The target is acyl-CoA thioester hydrolase.

Target sequence: MQQQSTVGTRSLSASRAEMSEILMPNDTNNLGRALGGRILEWMDICGAIAGRRYAEGQVVTASMDHVDFLAPIDVGDVVTVEAYVFDTGRTSMDIKVDVTAERPSEGKKRATITSFFTFVALDEGETPVPVPKLVCESDKERELRDSALRKREEHRAALAESDS

Starting minibinder sequence: MRRRRVRLSPDEAPLLSFVYTRTANGLRFEVYLDKSTRRYTIFVFRYRDGQWRLILKVRNLTADEVEWIVQ

Backbone model:
């Protein structure tokens, strides 16, 4: 039995994080719609958990890129945030964060918001450190990674079309 | 009003044009237009320990997305 303790590899699933919250009146505007900044904070927290699991250490948010608004979130919805690492650099992790909402009486979940975060792994002295290489150990993990990469490329292509 | 704007990196400074600042619901937002993409970048701050601390940079937003975020 052999253990590898250096940079190594880490699976997509090993990074997975999930949070659920009920959207309360304090999280909404006067019309009962979710405040965007509040949802972004939840997404940042969930992404940080995924990053900490992947890097097994401290992380910091470097940026959030693109926000796809697919459906509104209303007071009383059960809001679930999911995050996973789908790509890496030397010290950085690209994390897809997805938000779904559900009305318990209807039992149907809907996609509402998705975005891409970049986190950087840090040591105790807050200096960037290398992260494990991402591996996909199952067809499900490969599907998630490939889907996230395609979505990112779609965003990049859309930006190129808007150049003038 | 007080103007405390984020320090832009050398790569950002020629591309980002300041639009406005908004403070609401415990957060402060500094909104910029990226001239190269015609999309927006928002810097998001939370007040802690007597100062506004940068917590997020959100890039490549449409105007409608900005309005949703900064409300």
């Amino acid at each position: 039995m052999q253990q590898q303790s250096t940079v190594g590899t880490r699976s997509l699933s090993a990074s997975r994080a999930e949070m659920s919250e009920i959207l309360m009146p304090n999280d909404t505007n006067n019309l009962g719609r979710a405040l965007g900044g509040r949802i972004l904070e939840w997404m940042d927290i969930c992404g940080a958990i995924a990053g900490r699991r992947y890097a097994e250490g401290q992380v910091v948010t470097a940026s959030m890129d693109h926000v796809d608004f697919l459906a509104p979130i209303d007071v009383g919805d059960v809001v679930t945030v999911e995050a996973y690492v789908f790509d890496t650099g030397r010290t950085s992790m690209d994390i897809k964060v997805d938000v779904t909402a559900e009305r318990p009486s209807e039992g149907k979940k809907r996609a509402t918001i998705t975005s891409f975060f970049t986190f950087v792994a840090l040591d105790e002295g807050e200096t960037p450190v290398p992260v494990p290489k991402l591996v996909c150990e199952s067809d499900k993990e490969r599907e998630l990674r490939d889907s996230a990469l395609r979505k990112r490329e779609e965003h990049r292509a859309a930006l190129a079309e808007s150049d003038s | 009003m007080r103007r405390r704007r984020v320090r832009l990196s050398p790569d950002e400074a020629p591309l980002l044009s300041f639009v406005y600042t908004r403070t609401a619901n415990g957060l402060r937002f500094e909104v910029y237009l990226d001239k190269s993409t015609r999309r927006y970048t928002i810097f998001v701050f939370r007040y802690r320990d007597g100062q506004w601390r940068l917590i997020l940079k959100v890039r490549n937003l449409t105007a409608d997305e900005v309005e949703w975020i900064v409300q």

No measurements enter this document; every structure and every effect on binding is a computed prediction.

## Variant 1: position 69

In our computational screen, I to Q at binder position 69 is predicted to weaken binding greatly. In the starting design, this helix residue rests against target L40 and forms a backbone hydrogen bond with target G37. The variant cannot be placed reliably on the target, so its contacts are unknown. A polar amide is probably a poor partner for the leucine, and the starting design is retained.

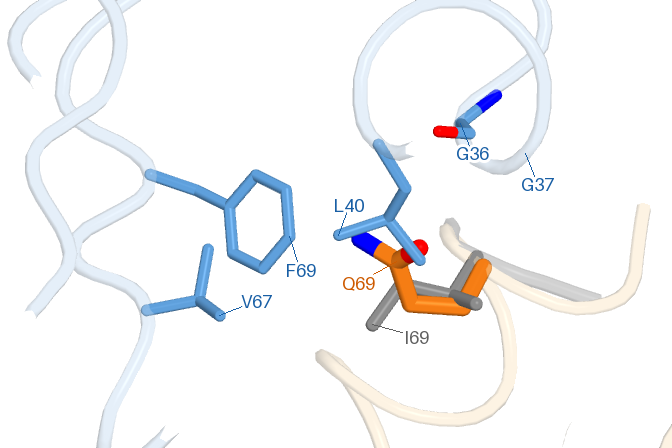
I to Q at position 69 near target G37, L40 and F69, with the old side chain in gray, the new one in orange and target residues in blue. The close-ups each come from a single predicted structure, whose polar contacts are dashed; a bond that most other predictions lack is treated as absent in the text.

## Variant 2: positions 37, 58 and 60

Combining T to L at position 37, V to F at position 58 and N to H at position 60 gives a large predicted affinity loss. Before mutation, binder loop residue T37 contacts target L159 and S162. On the binder's fourth strand, V58 meets target M64, while N60 hydrogen-bonds to target D65 and touches H66 and L159. No dependable model of the new complex emerges, and the loss cannot be assigned to any one mutation. None is kept.

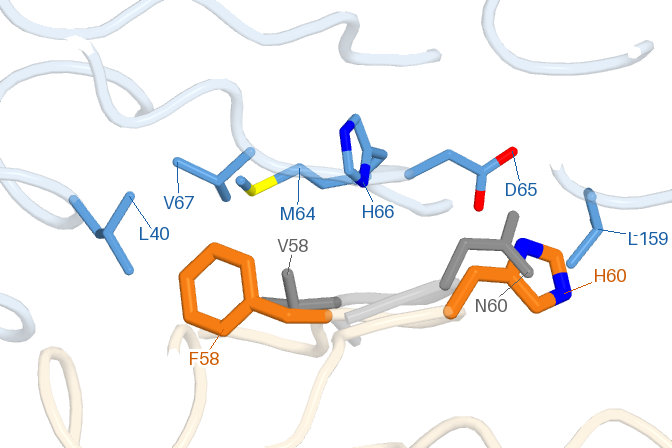
V to F at position 58 and N to H at position 60, with target M64, D65, H66 and L159.

## Variant 3: position 58

V to M at position 58 is annotated as strongly affinity-reducing in the prediction. Binder V58 lies against target M64, between K57 and R59, whose backbones pair with the target's. The variant's binding geometry is uncertain, but a short, branched side chain that favors strands may suit this site better than a longer one. That reading also fits the loss with phenylalanine in variant 2. Valine stays.

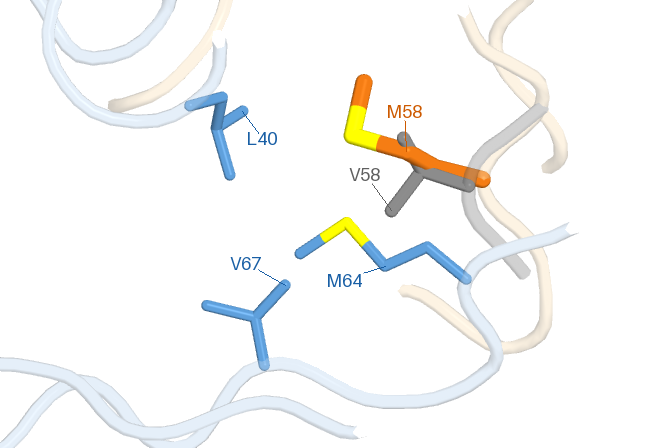
V to M at position 58, with target L40, M64 and V67.

## Variant 4: position 68

W to I at position 68 is predicted to leave binding about unchanged. From the binder helix, W68 reaches target G36, I39, F69 and I113. The smaller isoleucine reaches only target F69, which the neighboring binder I69 now also touches. The indole's wider coverage therefore seems dispensable, or is offset by the new contact. The mutation is not carried forward.

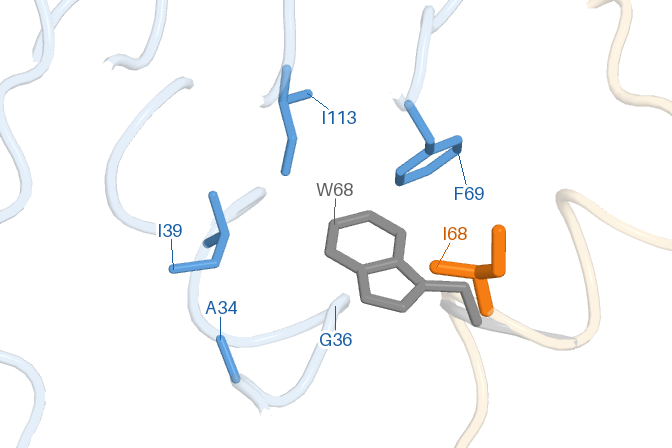
W to I at position 68, with target G36, I39, F69 and I113.

## Variant 5: position 25

The variant with N to M at position 25 shows a predicted affinity loss. Binder N25, in a loop, touches target L35. Methionine keeps that contact, adds target N26, D27 and T28, and makes a backbone hydrogen bond to target R38. Binder W68 and Q71 gain backbone hydrogen bonds too, but binder L27, T37 and N60 lose their packing against target E41, L159 and H66, respectively. The local gains may come at the expense of fit elsewhere, and the mutation is dropped.

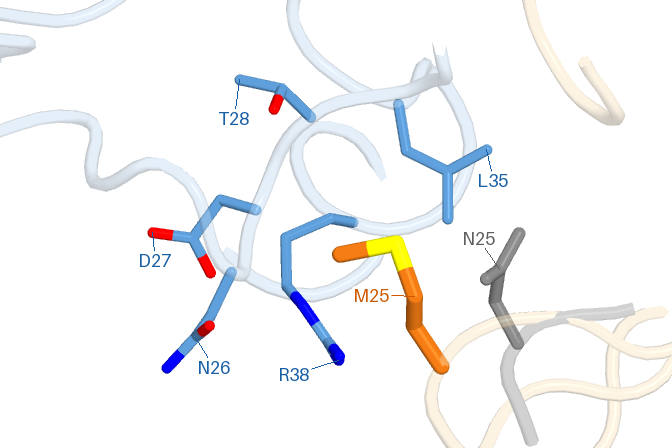
N to M at position 25, with target N26, D27, T28, L35 and R38.

## Variant 6: position 57

The computed annotation for K to Y at position 57 is strongly affinity-reducing. The backbone hydrogen bond to target M64 survives, and the ring adds contacts with target A62 and S63. Meanwhile, binder L56 moves from target L40 to M64. Losing the leucine contact may matter, but the contacts do not clearly explain so large an effect. Lysine stays.

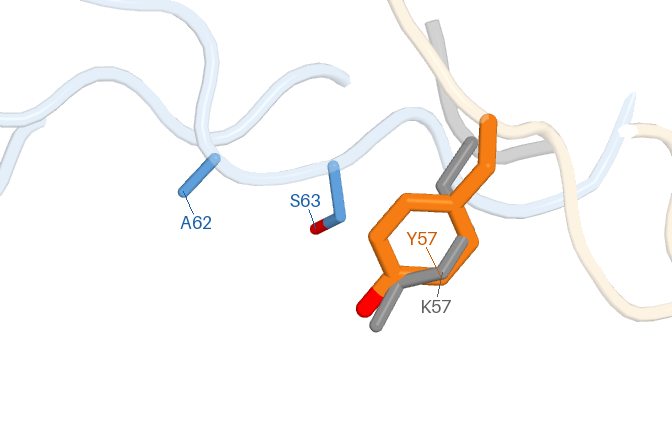
K to Y at position 57, with target A62 and S63.

## Variant 7: position 38

In our screen, R to K at binder position 38 is predicted to leave binding essentially unchanged. Neither residue holds a steady target contact from this site on the third strand, and the positive charge is conserved. Elsewhere, binder I69 gains target F69 and binder N60 loses target L159. The starting design remains the best design so far.

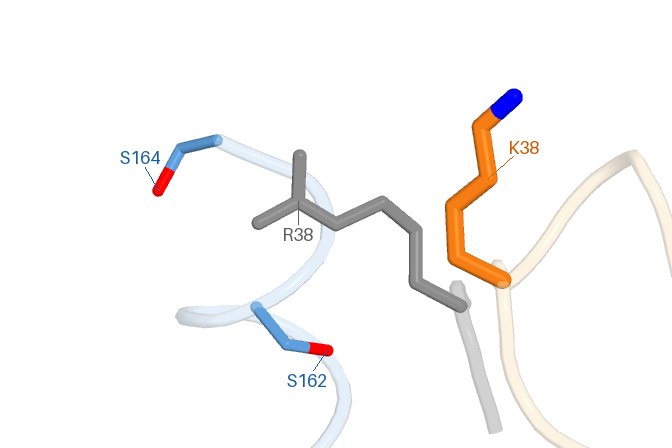
R to K at binder position 38, with target S162 and S164.

## Variant 8: position 36

S to M at position 36 gives predicted affinity parity. Both residues only graze target D163 from a binder loop, so the longer hydrophobic side chain apparently finds no useful surface to cover. Serine is retained.

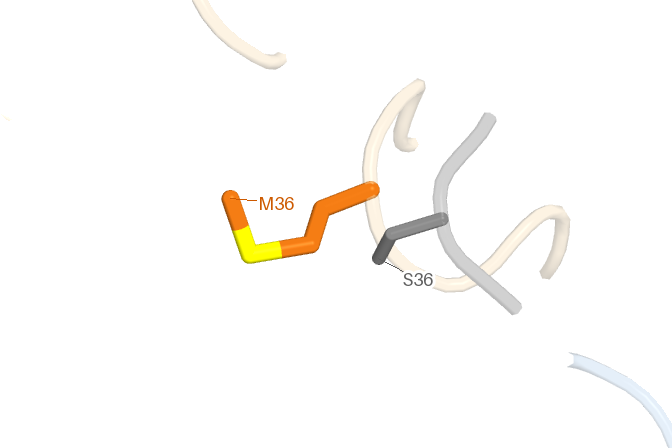
S to M at position 36, with no target residue close enough to be drawn.

## Variant 9: positions 57, 68 and 69

Together, K to Y at position 57, W to K at position 68 and I to Y at position 69 are predicted to be affinity-reducing. Binder Y57 keeps its backbone bond to target M64 and touches S63, while K68 retains only target F69 among the tryptophan's partners. Binder Y69 preserves the contacts with target G37 and L40, adds G36 and F69, and hydrogen-bonds to H66.

Contacts also change farther away: binder V6 and R7 reach target V120 and T61, while binder N60 and L61 lose target H66 and V67. The predicted loss is smaller than with Y57 alone, suggesting that the helix mutations jointly offset part of it. The set is not kept.

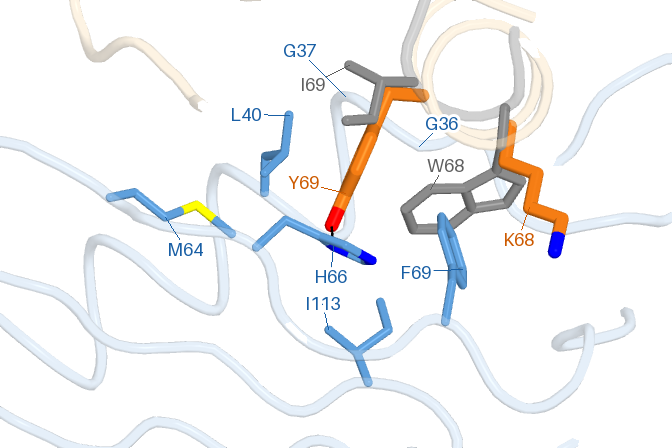
I to Y at position 69 and W to K at position 68, with target G36, L40, H66 and F69.

## Variant 10: position 60

In our computational screen, N to Y at position 60 is predicted to strengthen binding greatly. Binder N60 hydrogen-bonds to target D65 and touches H66 and L159. Tyrosine gives up that hydrogen bond and lies against all of these residues, and binder W68 gains contact with target L40. The broad ring probably fills the space between the target's loop and its L159 helix better than the small amide does. This variant becomes the best design so far, and Y60 is carried forward.

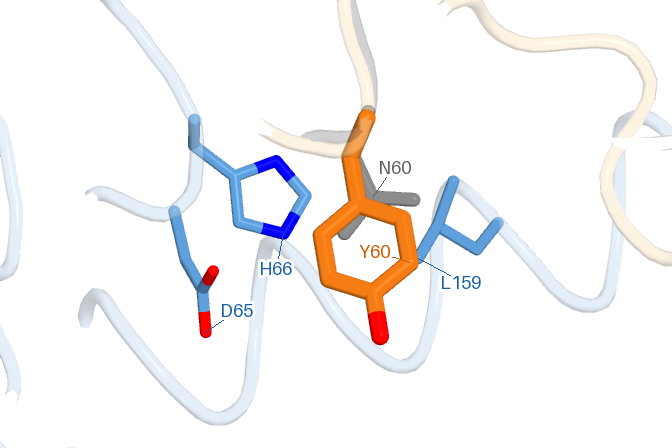
N to Y at position 60, with target D65, H66 and L159.

## Variant 11: positions 39, 60 and 69

R to V at position 39, Y to M at position 60 and I to E at position 69 together give a large predicted affinity loss. Binder R39 and Y60 both contact target L159 before mutation, and binder I69 contacts target L40. The variant has no trustworthy placement. Shortening the arginine, removing the ring and putting a charge beside a leucine are all plausible costs, but they cannot be separated here. None is adopted.

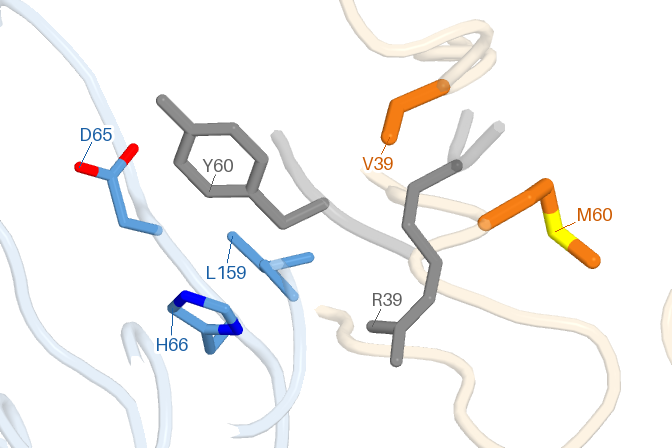
Y to M at position 60 and R to V at position 39, laid onto the earlier design's pose, with target D65, H66 and L159.

## Variant 12: positions 36, 46 and 56

The computed annotation for S to K at position 36, R to Y at position 46 and L to I at position 56 is strongly affinity-reducing. Binder R46 forms a salt bridge with target E41, despite lying near the like-charged target R38, whereas neither Y46 nor K36 holds a steady contact. Binder I56 keeps target D44 but exchanges L40 for T61, M64 and F117. Binder R59 also loses its backbone bond to target H66. The lost salt bridge and reduced strand pairing are likely contributors, although no mutation is isolated. The set is discarded.

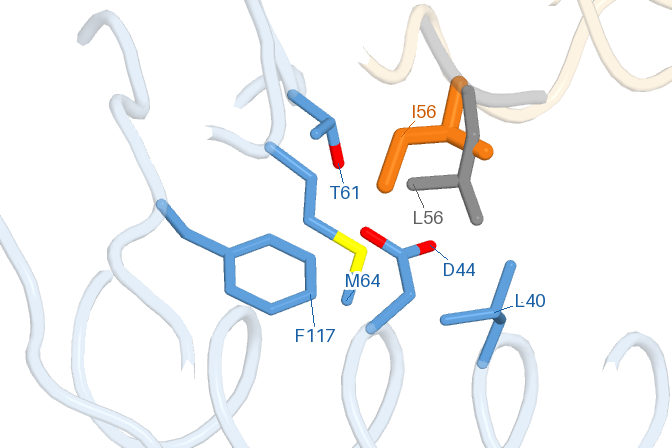
L to I at position 56, with target L40, D44, T61, M64 and F117.

## Variant 13: positions 36, 60 and 61

S to T at position 36, Y to F at position 60 and L to E at position 61 are jointly predicted to weaken binding greatly. Binder F60 sits against target V67 and F69, away from the tyrosine's partners D65, H66 and L159. Binder E61 loses the leucine's contact with target V67 and only brushes L159, while T36 has no steady contact. This pattern suggests that the binder has shifted, perhaps because glutamate is a poor match for the valine. The loss cannot be attributed to the missing tyrosine hydroxyl alone, and the mutations are not kept.

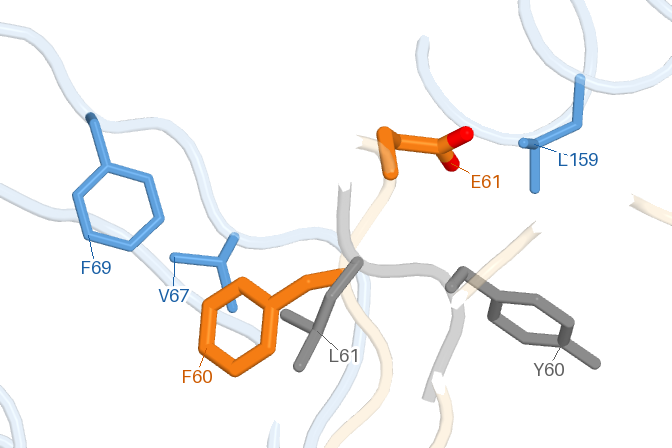
Y to F at position 60 and L to E at position 61, with the old binder laid onto the new pose beside target V67, F69 and L159.

## Variant 14: positions 24, 25 and 27

The variant with A to V at position 24, N to K at position 25 and L to F at position 27 shows a predicted affinity gain. On the binder's first strand, V24 reaches target L35, where alanine has no steady contact. Binder K25 keeps target L35, adds N29 and hydrogen-bonds to the backbone of T28. On the second strand, F27 covers target R38 as well as G37 and E41.

Binder R48 gains a salt bridge with target E41, and binder L56 gains target M64. In exchange, binder W68 loses target L40 and binder I69 loses its backbone bond to target G37. Fuller coverage around target L35 and the adjoining helix may explain the gain, with credit belonging to the set. All three mutations join Y60 in the best design so far.

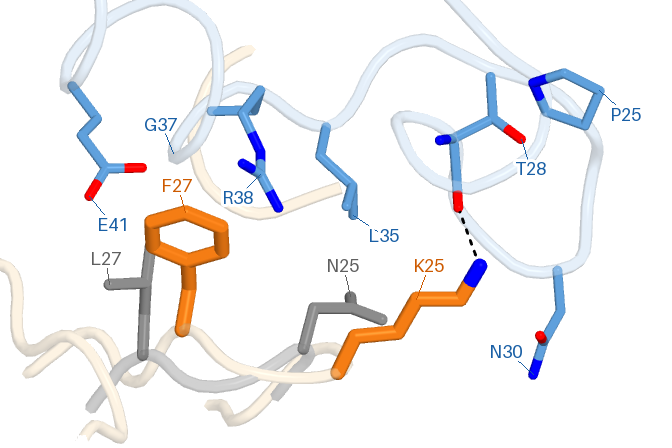
L to F at position 27 and N to K at position 25, with target T28, L35, G37, R38 and E41.

## Variant 15: positions 44, 65 and 68

V to L at position 44, E to Q at position 65 and W to I at position 68 are together computed to be roughly affinity-neutral. Binder V44 only skims target L40, whereas leucine settles against G37 and L40. Binder Q65 removes a negative charge near target D68, hydrogen-bonds to the backbone of target V67 and touches F69. Binder I68 keeps target F69 but gives up G36 and I113. These changes may cancel or may each matter little, and none is carried forward.

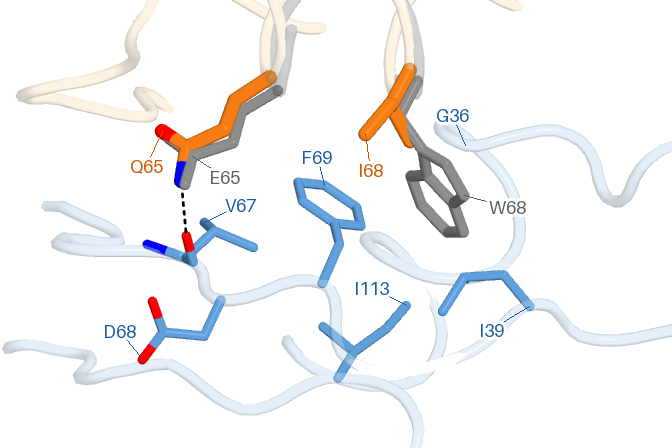
W to I at position 68 and E to Q at position 65, with target G36, V67, D68, F69 and I113.

## Variant 16: position 38

R to K at binder position 38, now made on the design from variant 14, is again predicted to leave binding about unchanged. Arginine makes only glancing contact with target S162 and lysine has no steady partner, consistent with a peripheral site. Arginine stays.

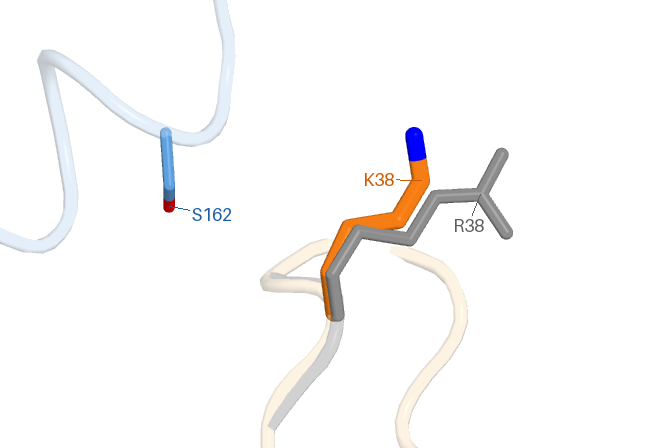
R to K at binder position 38, with target S162.

## Variant 17: position 23

T to E at position 23 gives predicted affinity parity. Neither residue steadily engages the target from this site on the binder's first strand, which probably explains why the added charge is tolerated. The mutation is not kept.

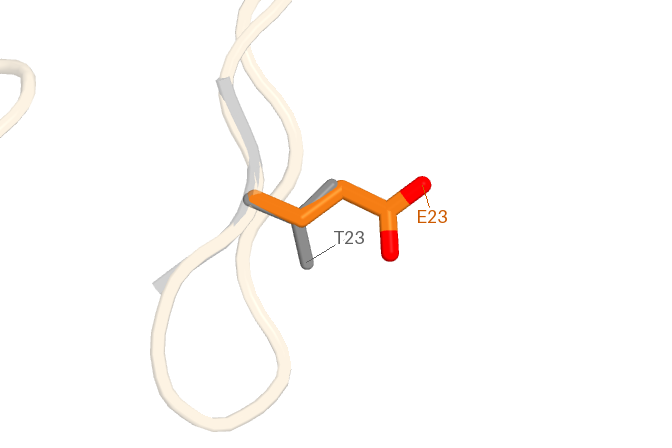
T to E at position 23, with no target residue close enough to be drawn.

## Final design

The best design overall is variant 14, which carries A to V at position 24, N to K at position 25, L to F at position 27 and N to Y at position 60. It is predicted to bind far better than the starting design, and its interface is modelled with confidence.

Final sequence: MRRRRVRLSPDEAPLLSFVYTRTVKGFRFEVYLDKSTRRYTIFVFRYRDGQWRLILKVRYLTADEVEWIVQ

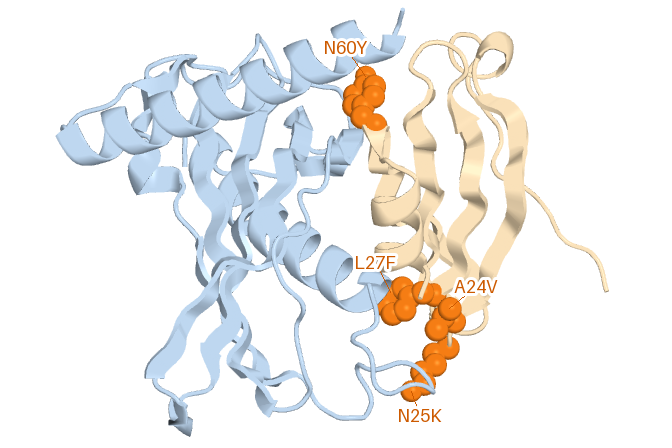
The final complex, with the target in pale blue, the binder in pale orange and the side chains that differ from the start as orange spheres.

## What the predictions favor

The predictions favor a binder whose fourth strand pairs with the backbone of target M64 and H66 through K57 and R59, with R59 also forming a salt bridge to target D65. Aliphatic side chains at binder positions 56, 58 and 61 cover target L40, M64 and V67. Tyrosine at binder position 60, against target D65, H66 and L159, is the only single mutation with a predicted gain.

Around target L35 and the helix from G37 to E41, the favored binder combination is V24, K25 and F27, with R46 and R48 offering positive charge to target E41. In the binder helix, I69 supplies a hydrophobic partner for target L40, and position 68 accepts either tryptophan or isoleucine against target F69.

The predictions argue against methionine at binder position 58, tyrosine at 57, glutamine at 69 and, less strongly, methionine at 25. Replacing binder R46 or Y60, or placing glutamate at 61 or 69, also looks risky, although that evidence comes only from combined mutations. The single mutations at peripheral positions 23, 36 and 38 change little. Added contacts alone do not ensure a predicted gain, and they appear most useful when the strand pairing and surrounding hydrophobic fit are preserved.